Client: How does a small protein grip a site that mixes exposed strand backbone, which needs hydrogen-bond partners, with greasy side chains that prefer to avoid water? The target is an MD-2-related lipid-recognition domain-containing protein from Ciona intestinalis.

Target sequence: MKIFFILLLVINPIYTRSPMPKSLVVVDCEPRSRLSISVSPDPLVYKKPFEITVKAWAIFKYKEAWGKFDIWWGKGPGNTTRLFSGQGSLCGKTGYKCNGRIGAFLFINQKEVATQIPFPGFYNASFSVYSNNGRRLLCGRLQVPVIEKP

Starting minibinder: MKELAEEIIKRFEAIKGVKLISYEYGEKSVLVIFKVKVKSKEEFYDVLMNSIAAAYEIVKKFPGDNDINVILDYPAKGWIYEIPITEKVYGQLN

Consultant: The starting design pairs its fourth strand with the target's strand at Ser85 and Gln87, while its second and third helices cover nearby hydrophobic residues. Every structure and effect on binding here comes from computation rather than experiment. Each step is compared with the template, the best design so far, and every swap is in the binder.

Client: What does P84G do?

Consultant: It is predicted to weaken binding sharply. The binder's Pro84, on the pairing strand, rests against the target's Arg82 and Leu83. With glycine, no reliable complex emerges. Losing the ring removes both packing surface and backbone rigidity, and either could matter.

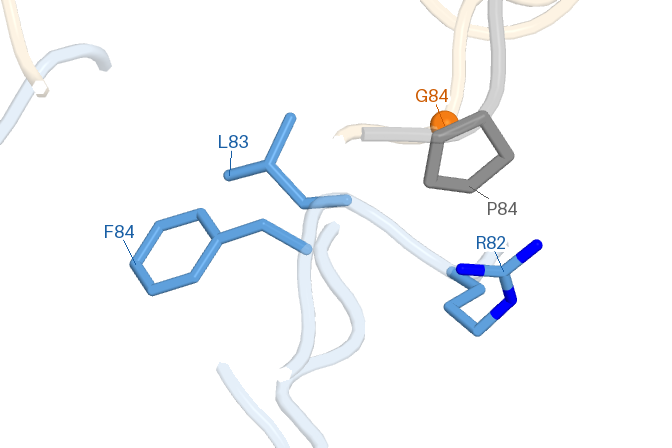
P84G beside target Arg82, Leu83 and Phe84, with the old side chain gray, the new one orange and target residues blue. Each close-up shows one of several predicted models, with close polar atoms joined by dashes; a bond that most other predictions lack is treated as absent in the text.

Client: And Y45L/V89D/L93M?

Consultant: Predicted binding is far weaker, with no dependable docking arrangement. In the template, binder Tyr45 hydrogen-bonds to target Glu112, while binder Val89 and Leu93 both lie against target Trp73. A charged aspartate beside that aromatic ring is a plausible liability, but the three swaps cannot be separated.

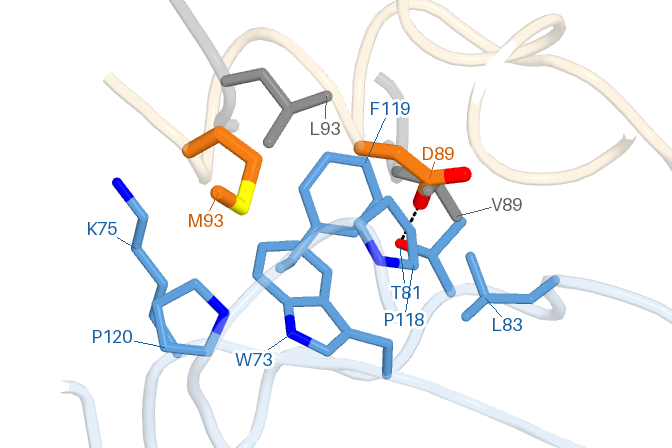
V89D/L93M near target Trp73, Thr81 and Phe119.

Client: What about Q92N, in the third helix?

Consultant: Predicted binding is essentially unchanged, so the template stays. Binder Gln92 lies against target Trp73 and hydrogen-bonds to the backbone of Lys75 and Asn79. The shorter asparagine only grazes Lys75, and binder Lys41 loses its salt bridge to target Glu112. Those contacts appear dispensable here.

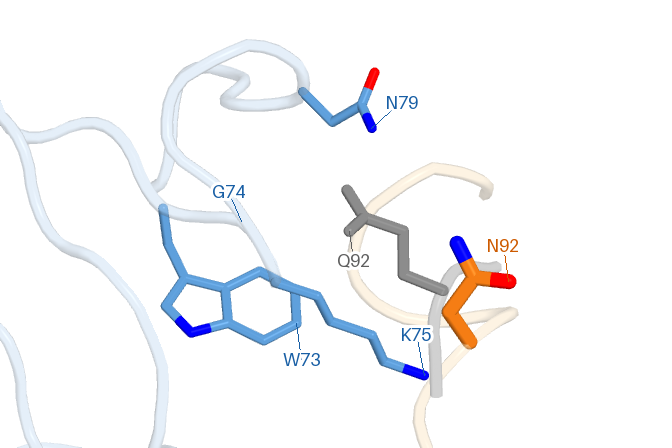
Q92N with target Trp73, Lys75 and Asn79.

Client: How does Y45W fare?

Consultant: It comes out ahead in the prediction and becomes the template. In the second helix, tryptophan keeps tyrosine's packing against target Gln116, and trades the hydrogen bond to Glu112 for one to the Gln116 backbone. Binder Leu48 also reaches target Phe84, so some benefit may be indirect.

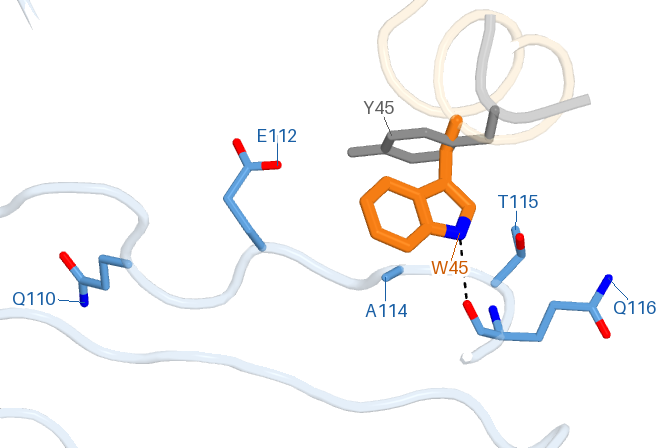
Y45W with target Glu112, Thr115 and Gln116.

Client: What happens with I52V in that same helix?

Consultant: The design is predicted to bind worse. Binder Ile52 touches the target's Leu83, Phe84, Pro118 and Phe119. Valine, one carbon smaller, reaches only the last two, and binder Leu48 loses Phe84 as well. It probably leaves this hydrophobic patch underfilled.

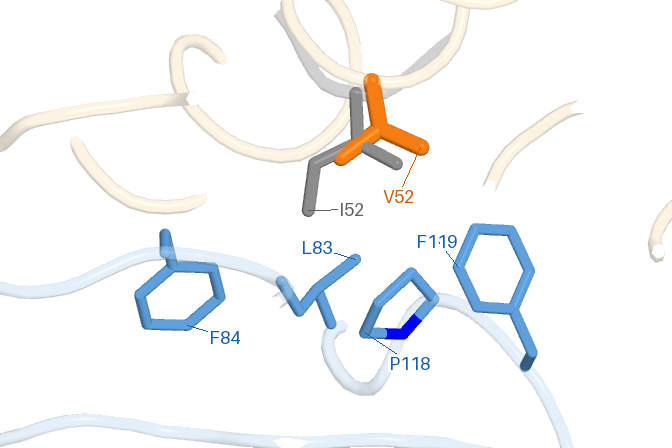
I52V among target Leu83, Phe84, Pro118 and Phe119.

Client: And I80L/Y81F/P84A, along the strand?

Consultant: Together they are predicted to impair binding severely. Binder Leu80 keeps the backbone pairing with target Gln87, and binder Phe81 adds target Gly86 to its contact with Phe69. However, binder Ala84 loses proline's contact with target Arg82 and only brushes Leu83, while binder Trp79 leaves target Gly67. Given P84G, losing proline is a likely contributor, though it is not isolated here.

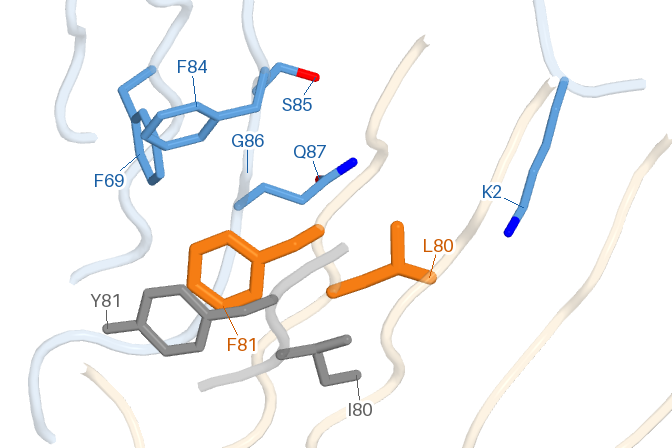
I80L/Y81F beside target Phe69, Gly86 and Gln87.

Client: What does L48F/W79S/I80H give?

Consultant: It falls far behind in the prediction. Binder Trp79 spreads over target Gly67, Phe69, Gly86, Gln87, Gly88 and Leu90 and hydrogen-bonds to the Ser89 backbone. Glycines leave a flat surface that suits a broad ring, and serine scarcely reaches it. Binder His80 keeps the strand pairing, and binder Phe48 adds target Pro118. The missing tryptophan is the likeliest cause, although the swaps come together.

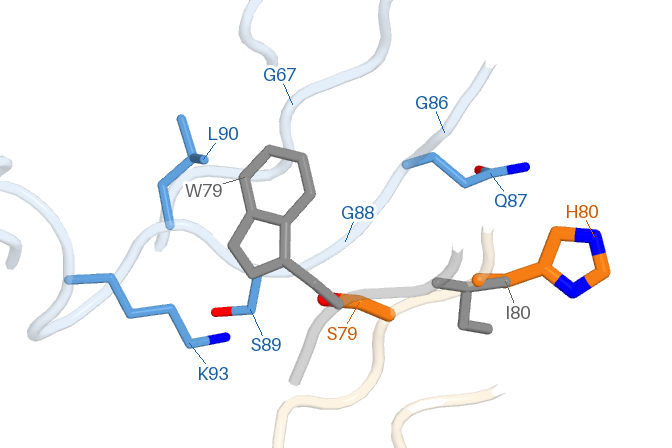
W79S/I80H with target Gly67, Gln87, Gly88 and Leu90.

Client: What about I80R alone?

Consultant: That swap is predicted to strengthen binding, and it joins the template. Like isoleucine, binder Arg80 pairs with the backbone of target Gln87, but it also lies against that residue. A long side chain with a polar tip may suit this polar neighbor. Elsewhere, binder Trp45 gains target Phe5 and Phe84, and binder Trp79 shifts its packing from target Gly86 to Ser89.

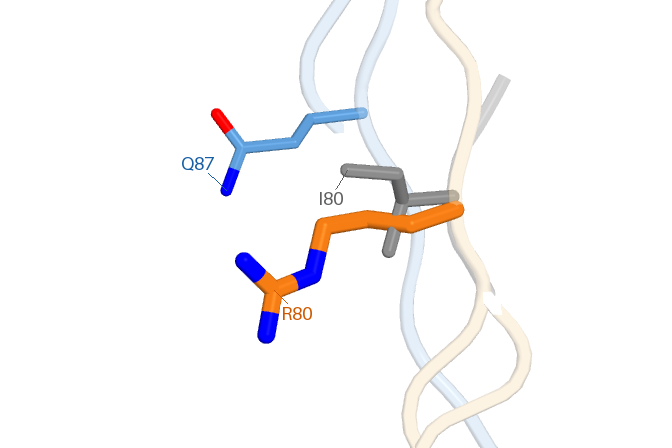
I80R beside target Gln87.

Client: And D46P/L48S/E82N?

Consultant: Predicted binding is much weaker, and the binder has no convincing placement. Its Asp46 makes no lasting target contact, but proline there could disrupt the second helix. Serine removes the greasy side chain with which binder Leu48 meets target Phe84. Binder Glu82 pairs with target Ser85 through its backbone, which asparagine could do in principle. No single swap can be blamed.

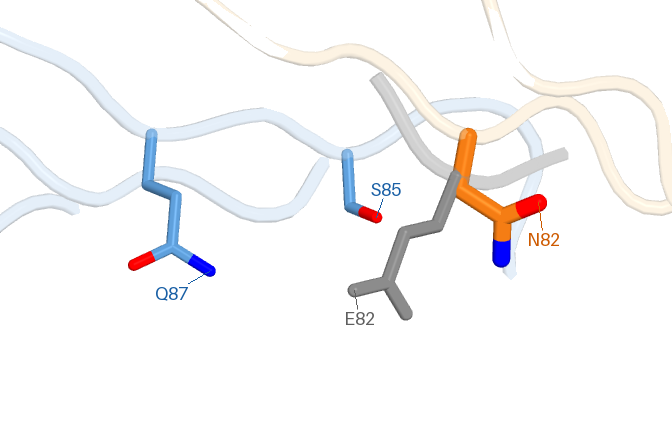
E82N near target Ser85 and Gln87.

Client: What does I52F do?

Consultant: It is predicted to improve binding, so it is carried forward. In this template, binder Ile52 touches only target Pro118 and Phe119, whereas phenylalanine covers Leu83, Phe84 and Pro118. Binder Tyr81 and Ile83 also gain target Phe84, while binder Trp45 loses it. Taken with the valine result, this suggests that the patch rewards more hydrophobic bulk than isoleucine offers.

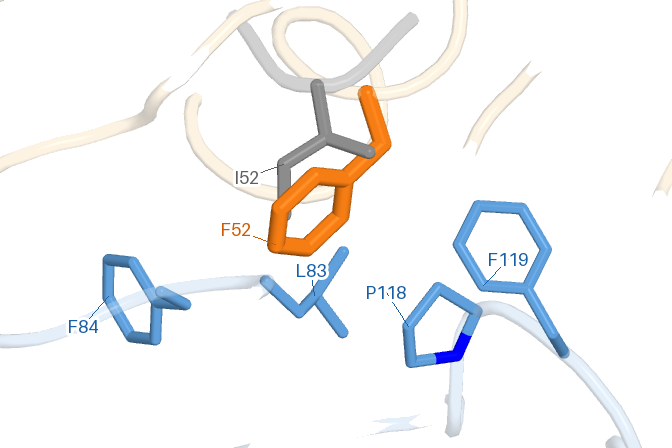
I52F among target Leu83, Phe84, Pro118 and Phe119.

Client: How about W45Y/Y81F/V89L?

Consultant: The combination is predicted to bind better and becomes the template. Binder Trp45 by now has no consistent target contact, and tyrosine restores packing against target Gln116. Binder Phe81 keeps target Phe69 and Phe84 and adds Gly86. Binder Leu89 keeps target Trp73 and Thr81 and extends to Leu83. Each gains a contact, so the credit stays with the set. The return to tyrosine suggests that a swap's value can depend on its surroundings.

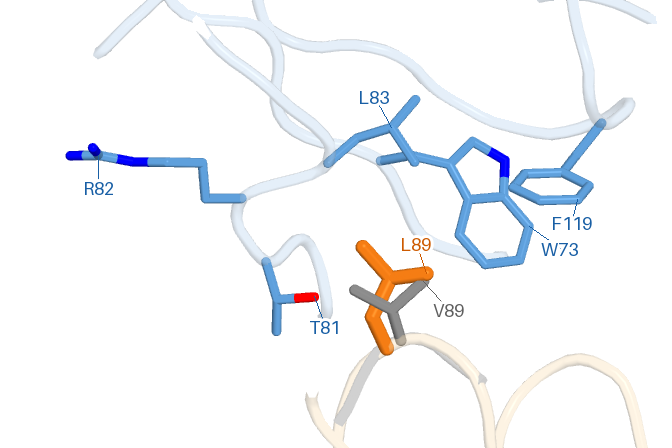
V89L with target Trp73, Thr81 and Leu83.

Client: And F81M/L89I/L93A?

Consultant: This step lands well behind in the prediction, by a large margin. Binder Met81 loses target Gly86, while binder Ile89 adds target Phe119. Alanine gives up the contacts that binder Leu93 makes with target Trp73 and Phe119, and binder Gln92 loses its hydrogen bonds to target Lys75. The third helix may be less securely seated, though any of the swaps could contribute.

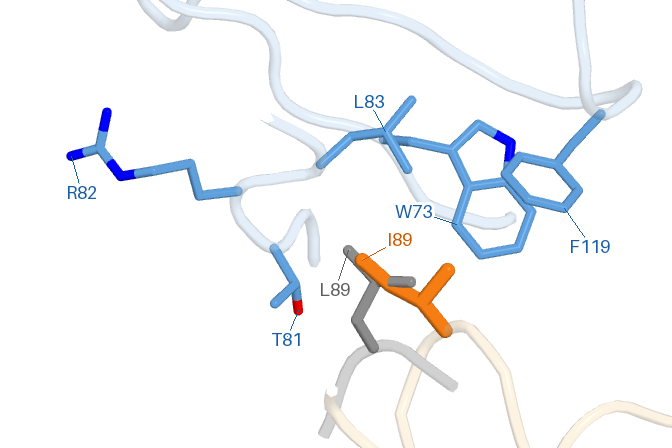
L89I with target Trp73, Thr81, Leu83 and Phe119.

Client: What does L93H do by itself?

Consultant: It is predicted to weaken binding greatly. Histidine keeps leucine's contact with target Phe119 but loses Trp73, and binder Gln92 again parts from target Lys75. A new salt bridge between binder Glu82 and target Arg82 does not compensate. A flat, polar ring probably fits these two aromatic residues less well than leucine does.

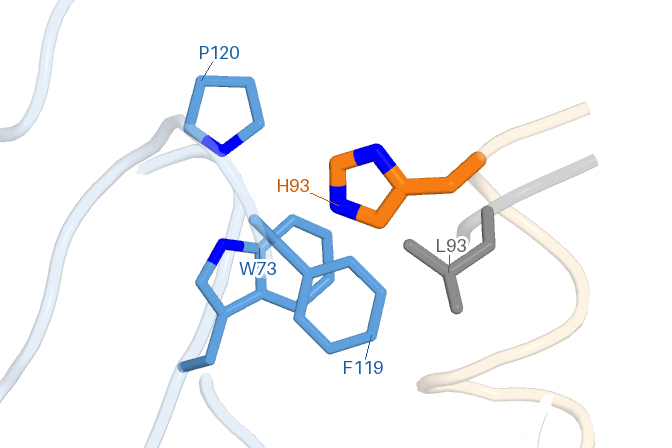
L93H near target Trp73, Phe119 and Pro120.

Client: What about M49W/F52W/Y90F?

Consultant: Predicted binding drops steeply. Binder Trp49 keeps methionine's contact with target Pro118 but loses Gln116. Binder Trp52 touches the same residues as phenylalanine, and binder Phe90 loses tyrosine's faint contacts with target Leu83 and Phe119. These small differences do not explain so large a drop. Two tryptophans on one helix face may crowd the interface.

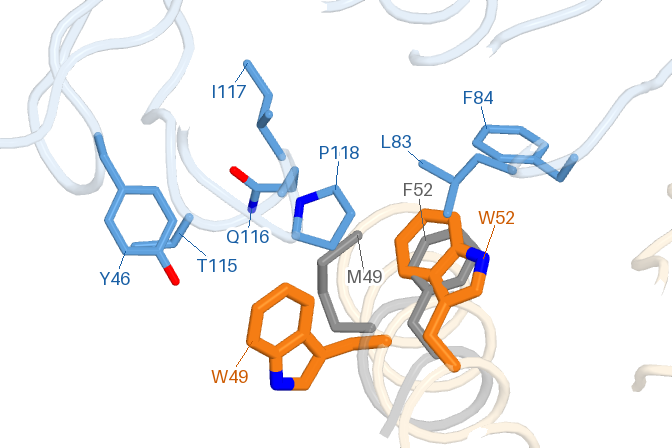
M49W/F52W with target Leu83, Phe84, Gln116 and Pro118.

Client: And P84L?

Consultant: It is predicted to impair binding, so proline stays. Binder Leu84 still lies against target Arg82, and binder Tyr90 gains packing on target Phe119, so lost contacts are not the explanation. Since every design replacing this proline falls behind, its backbone restraint may be what counts.

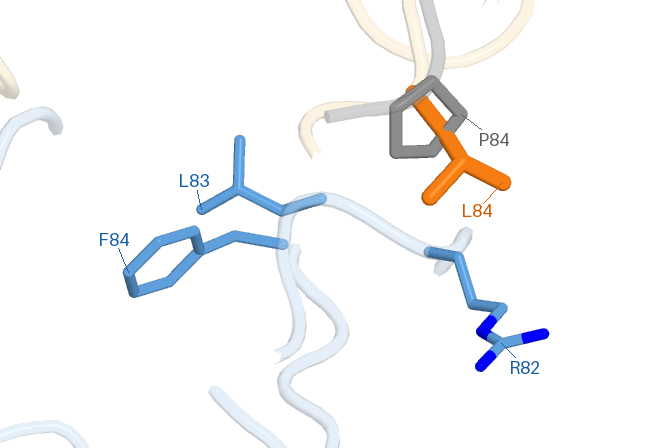
P84L beside target Arg82, Leu83 and Phe84.

Client: Which design is best overall?

Consultant: The template from the W45Y/Y81F/V89L step. It differs from the start by I52F/I80R/Y81F/V89L and is predicted to bind far better, with a confidently modelled interface.

Final sequence: MKELAEEIIKRFEAIKGVKLISYEYGEKSVLVIFKVKVKSKEEFYDVLMNSFAAAYEIVKKFPGDNDINVILDYPAKGWRFEIPITEKLYGQLN

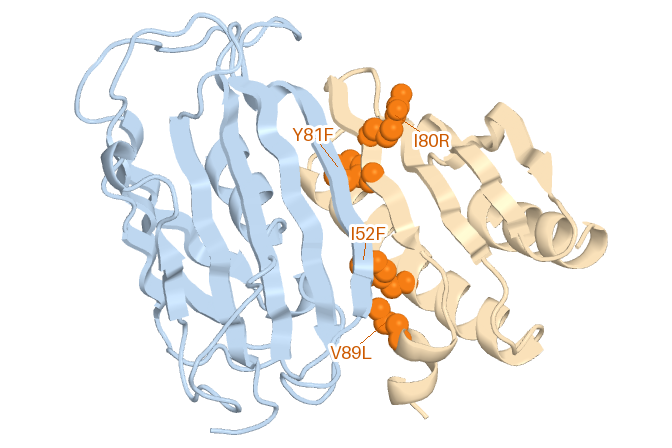
The whole final complex, with the target pale blue, the binder pale orange and side chains that differ from the start as orange spheres.

Client: So what does this target want from a binder?

Consultant: The predictions favor a strand that pairs with target Ser85, Gln87 and Ser89, flanked by hydrophobic packing. On that strand, they favor Arg80 alongside target Gln87 and the rigid Pro84. Binder Trp79 over the glycine-rich surface and Phe81 against target Phe69 also look useful, though neither is changed alone.

On the binder's helices, they favor an aromatic residue at 45 near target Gln116, Phe52 on the Leu83, Phe84 and Pro118 patch, and Leu93 against target Trp73 and Phe119, with a nonpolar neighbor such as Leu89. The hydrogen bonds of binder Gln92 seem less important.

They argue against shrinking binder position 52, replacing Pro84 or putting histidine at 93. Less certainly, because the evidence comes from combined swaps, they disfavor a small residue at 79, a charge at 89, proline within the second helix and tryptophans at both 49 and 52.